Fitting a minibinder to dihydropteroate synthase

This site on dihydropteroate synthase, a folate pathway enzyme, poses a mixed chemical problem. Hydrophobic side chains, charged groups and an exposed stretch of backbone lie close together, and a binder must cover the greasy parts without leaving polar atoms stranded.

The target, from the Terrabacteria group: MATVAAEYNIPCILMHNREEKPYTNLMKDVLEDLIESINIALDAGVKRENIILDPGIGFAKSYEENLIVMNNLEKIVKMGYPVLLATSRKSMIGFALDLPVTKRLEGTIATTVMGIMKGCKIIRVHDIVENKRACIMTDKILKMK

The starting 75-residue minibinder: HRRIRFYVEREPDTGILLVQRADDHDVAVIARRDYPSEADRWIAYAVFILLGGRPPREMTVTDLPDGRQRVDTVL

Every structure and binding outcome here comes from computation rather than experiment. Each variant makes replacements in the working design, the best binder so far.

Q: If I30Q and R41G were made, would binding suffer?

A: Yes, predicted binding suffers badly. On binder strand 3, Q30 keeps the backbone hydrogen bond to target I123 but loses isoleucine's packing against V125, N131 and C135. In the binder's helix, G41 gives up contact with target E49, and glycine tends to loosen helices. Either replacement could be responsible.

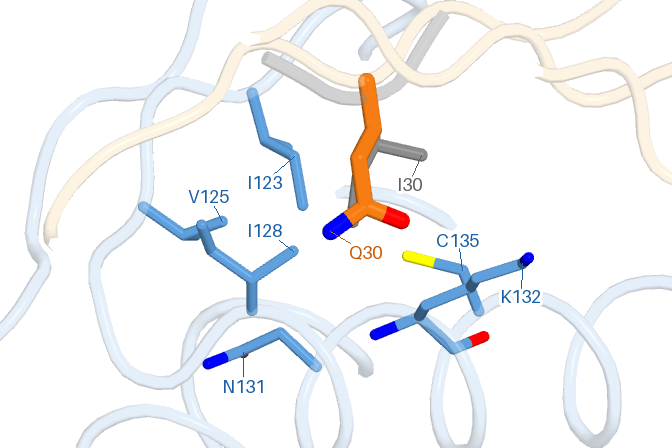
I30Q beside target I123, V125 and C135, with the old side chain gray, the new one orange and target residues blue. These views use one predicted model apiece and draw its polar contacts as dashes; the text follows the consensus of the predictions, so the two can differ.

Q: Compared with the working design, does the A31R, R41P variant bind better?

A: No, predicted binding declines sharply. R31 reaches target I116, K121 and D139, the original partners of binder R32, and the backbone bond to target V125 passes from binder A28 to V27. The pose shifts, apparently slipping strand 3 by one residue. Meanwhile, P41 loses target E49 and may distort the helix.

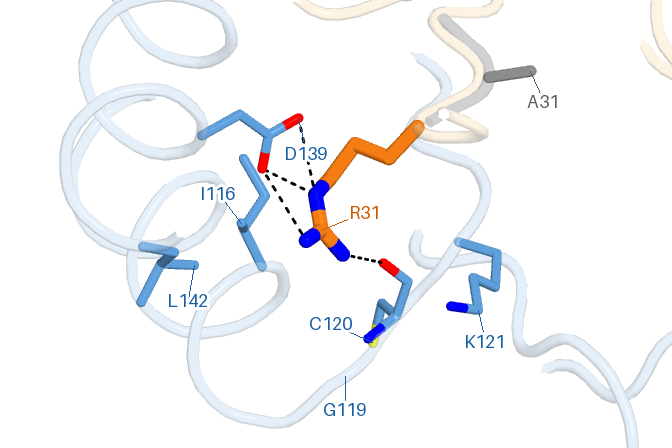
A31R near target I116, K121 and D139.

Q: Can I order E11V, T14M, A28D and R32H without losing binding?

A: No, a large drop is predicted. D28 on strand 3 gains a salt bridge to target R124 but forfeits the backbone bond to V125. In the following loop, the shorter H32 loses arginine's salt bridge to target D139, hydrogen bond to C120 and contact with I116. V11 and M14 keep their partners, so suspicion falls on the other two.

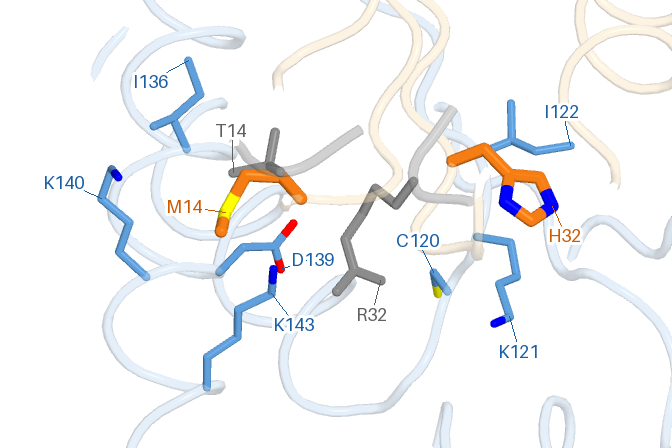
R32H and T14M with target C120, K121, D139 and K140.

Q: Any binding benefit from E11K, L18M, Q20N and F48R?

A: None, the set is a predicted liability. K11 on strand 1 leaves target I136 and sits near K132, where like charges may repel. On strand 2, M18 keeps its contacts while N20 only grazes target I128. R48 in the helix trades packing against target I13 for a hydrogen bond to the P11 backbone.

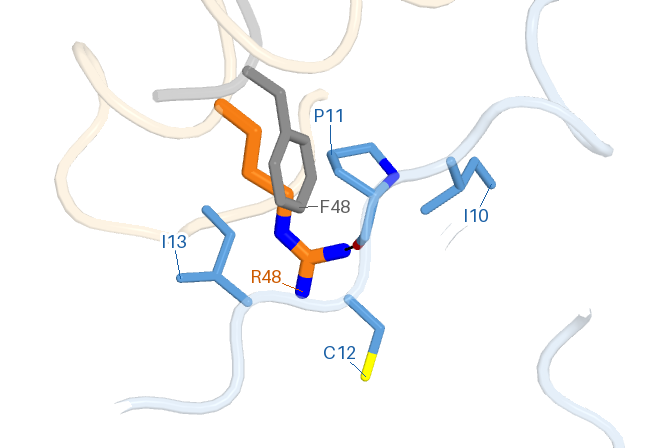
F48R beside target I10, P11 and I13.

Q: If F48V alone were made, would binding suffer?

A: No, predicted binding actually improves. Phenylalanine touches target I10, P11 and I13, whereas valine keeps only P11, which binder A44 now meets too. The smaller side chain may let the helix settle more comfortably. F48V enters the working design.

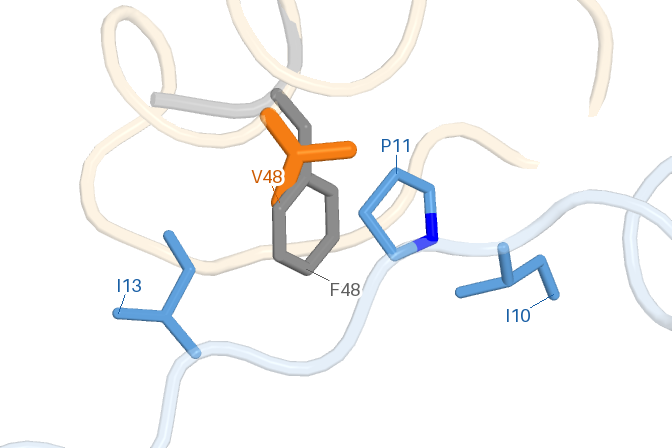
F48V beside target I10, P11 and I13.

Q: Does D13E improve on the working design?

A: No, predicted binding is on a par. Either acid in this binder loop forms a salt bridge with target K140 and a backbone hydrogen bond to K143. Glutamate's added packing against K140 brings no evident gain, so D13 stays.

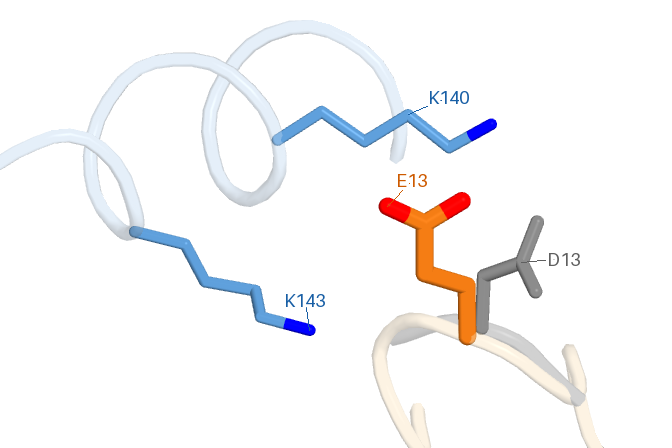
D13E with target K140 and K143.

Q: Can I order I49M without worrying about binding?

A: No, binding is expected to drop. This helix position still meets target I13, L84 and R124 but loses I122. Flexible methionine may fit the patch less well than a compact, branched side chain.

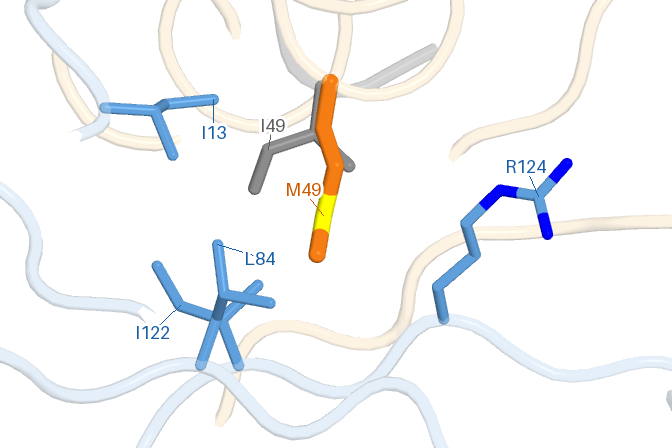
I49M among target I13, L84, I122 and R124.

Q: Any benefit from E11D with I49V?

A: No predicted benefit, no harm, and neither is kept. D11 still rests against target I136, and binder V48 picks up target I13. Valine at 49 loses target I122 just as methionine does, so that loss alone is unlikely to explain methionine's penalty.

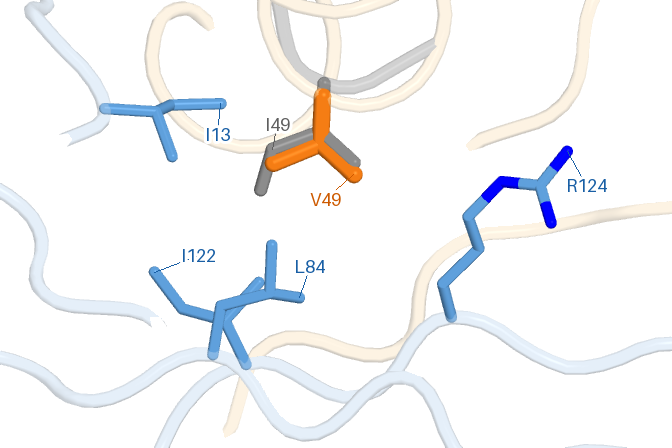
I49V among target I13, L84, I122 and R124.

Q: Would binding suffer with D26R and I30Y?

A: Yes, it is predicted to suffer. Binder loop position 26 only skims the target in either form. Y30 preserves the backbone bond to target I123 and contact with C135 but loses V125, N131 and K132. Like glutamine, tyrosine seems a poorer match for the space isoleucine fills, though neither is tested alone.

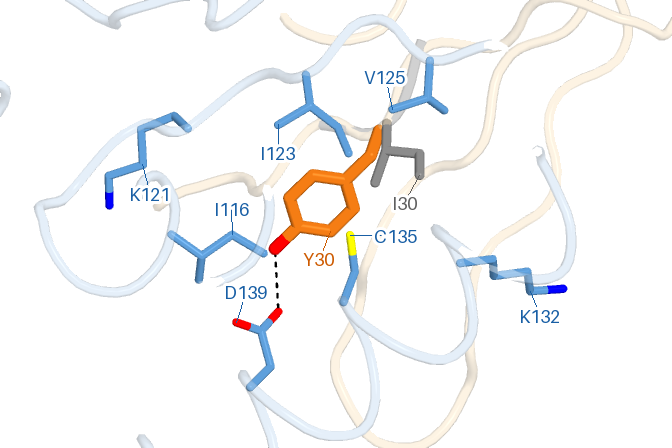
I30Y near target I123, V125, K132 and C135.

Q: Compared with the working design, does the A31L, D40R variant bind better?

A: Yes, modelled binding improves. On strand 3, alanine hardly reaches target K121, while leucine lies against I122, which binder I49 releases. Helix position 40 has no lasting target contact before or after, so the new hydrophobic packing is a plausible but unproven cause. Both replacements carry forward.

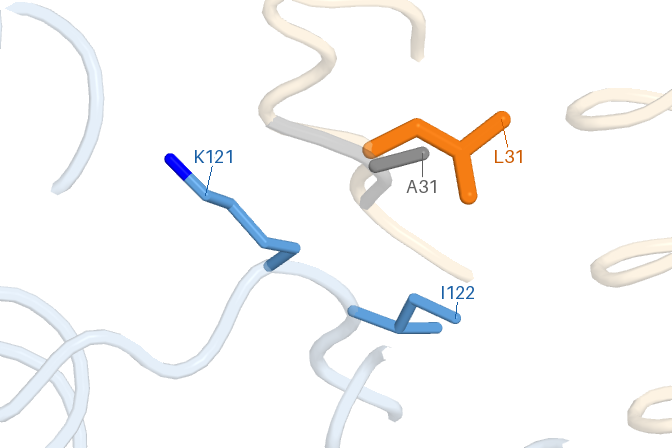
A31L with target K121 and I122.

Q: Can I order V27T, R33P, Y35D and W42Y without losing binding?

A: Yes, binding is expected to improve. Binder loop residue 27 moves from target R124 to H126. In the helix, Y42 retains target K121 and I122 but lets go of P82. Positions 33 and 35 make no stable contact either way, though proline might stiffen their loop. The contacts reveal no clear cause, and all four join the working design.

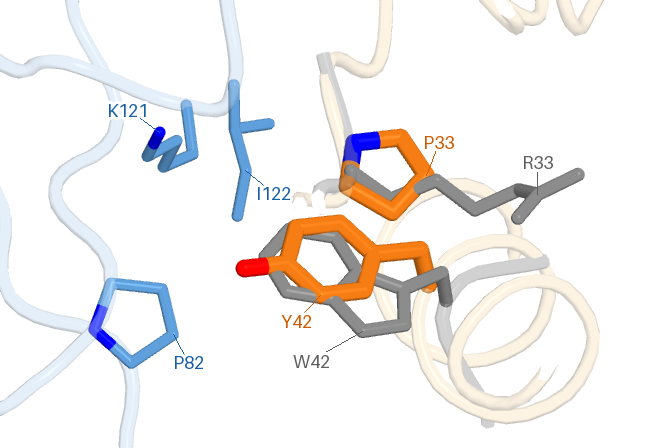
W42Y and R33P with target P82, K121 and I122.

Q: Any benefit from L18N, V29K, Y42L and V61G?

A: None, they are a serious predicted liability. N18 largely withdraws from target I128, K29 brings positive charge beside target R124, and L42 loses the ring's contact with target K121. G61 may also weaken binder strand 4. A new salt bridge between binder E38 and target K121 does not compensate.

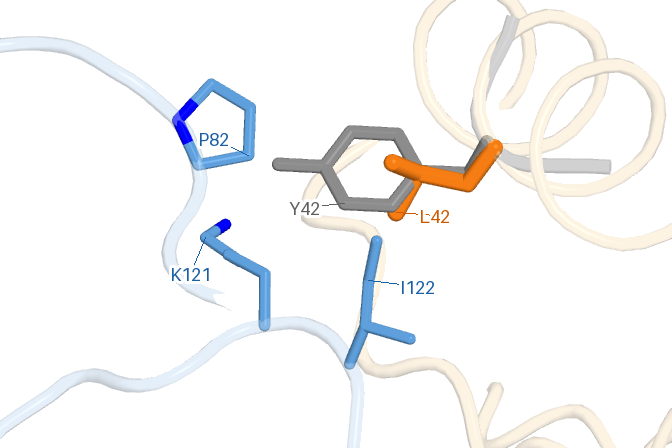
Y42L near target P82, K121 and I122.

Q: If E11D and R40E were made, would binding suffer?

A: No, predicted binding holds steady. The shorter acid at 11 still touches target I136, and position 40 reverses charge without finding a partner. The working design is unchanged.

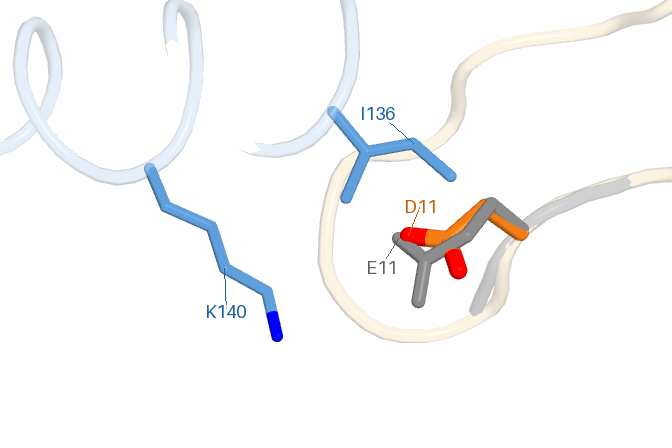
E11D with target I136 and K140.

Q: Do V29Q, G53Y, P55F and P65L improve on the working design?

A: No, computed binding falls steeply, and the contacts do not explain why. Q29 keeps target R124, F55 keeps target I10, Y53 gains packing against target I13, and position 65 stays unengaged. Removing a glycine and two prolines from loops may disturb the binder's own shape.

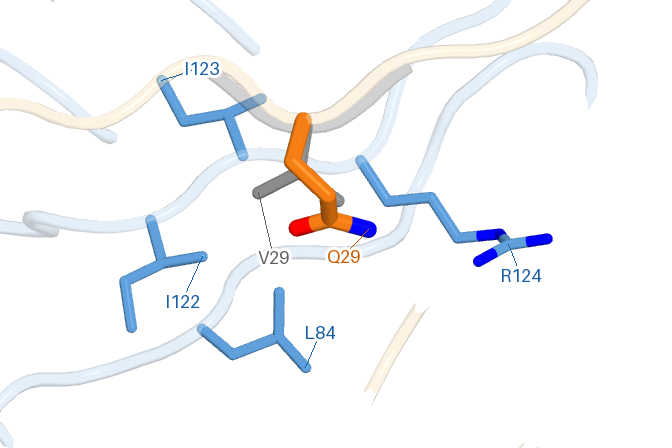
V29Q near target L84, I122 and R124.

Q: Can I order H25M and R40I without losing binding?

A: Yes, binding is expected to hold steady. Loop residue 25 merely brushes target I128 before and after, and isoleucine at 40 engages the target no more than arginine does. Neither is adopted.

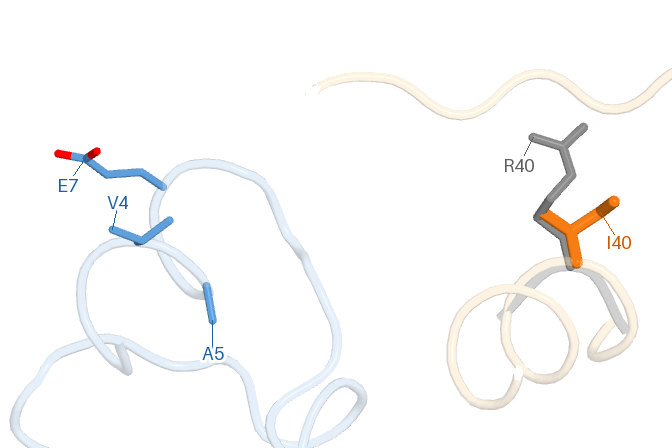
R40I with target V4, A5 and E7.

Q: Any benefit from D34K and T60S?

A: Neither benefit nor harm is predicted, and the pair is not kept. K34 loses a loop salt bridge to target K121, and S60 on strand 4 loses faint contact with target T3 and V4. The bridge seems dispensable, perhaps because water competes for its charges.

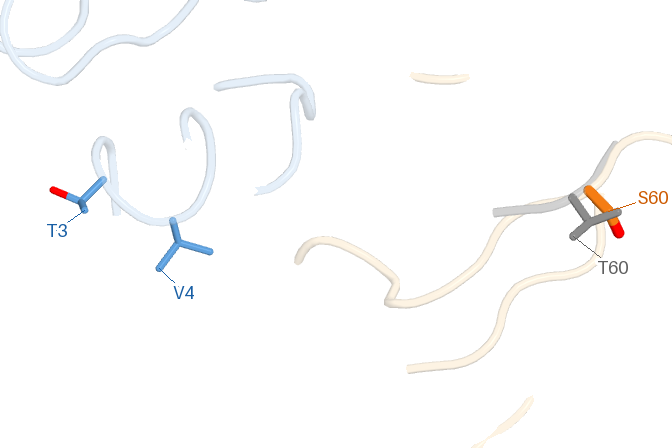
T60S with target T3 and V4.

The best design overall carries V27T, A31L, R33P, Y35D, D40R, W42Y and F48V. It is predicted to bind far better than the start, with a confidently modelled interface.

Its sequence: HRRIRFYVEREPDTGILLVQRADDHDTAVILRPDDPSEARRYIAYAVVILLGGRPPREMTVTDLPDGRQRVDTVL

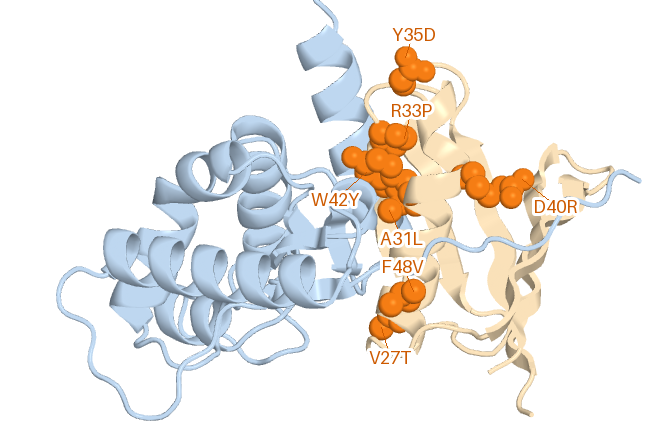
The final complex, with the target pale blue, the binder pale orange and side chains that differ from the start as orange spheres.

The predictions favor a binder whose strand 3 pairs with the target backbone, A28 with target V125 and I30 with target I123. They favor hydrophobic side chains along that strand, notably isoleucine at 30 and leucine at 31, followed by an arginine at 32 long enough to reach target D139. These preferences are inferred from combined replacements. Alongside, binder I16 and L18 cover target C135, I136 and I128, while acids at 9 and 13 meet target K132 and K140.

On the binder's helix, the favored arrangement keeps R41 against target E49, aromatic rings at 42 and 45 around target I122, and compact branched residues at 48 and 49. Position 40 tolerates varied chemistry. The predictions argue against phenylalanine at 48 and methionine at 49. Less directly, they warn against positive charges beside target R124 or K132, glycine or proline at 41, stripping loops of their glycines and prolines, and replacements that disrupt the backbone pairing.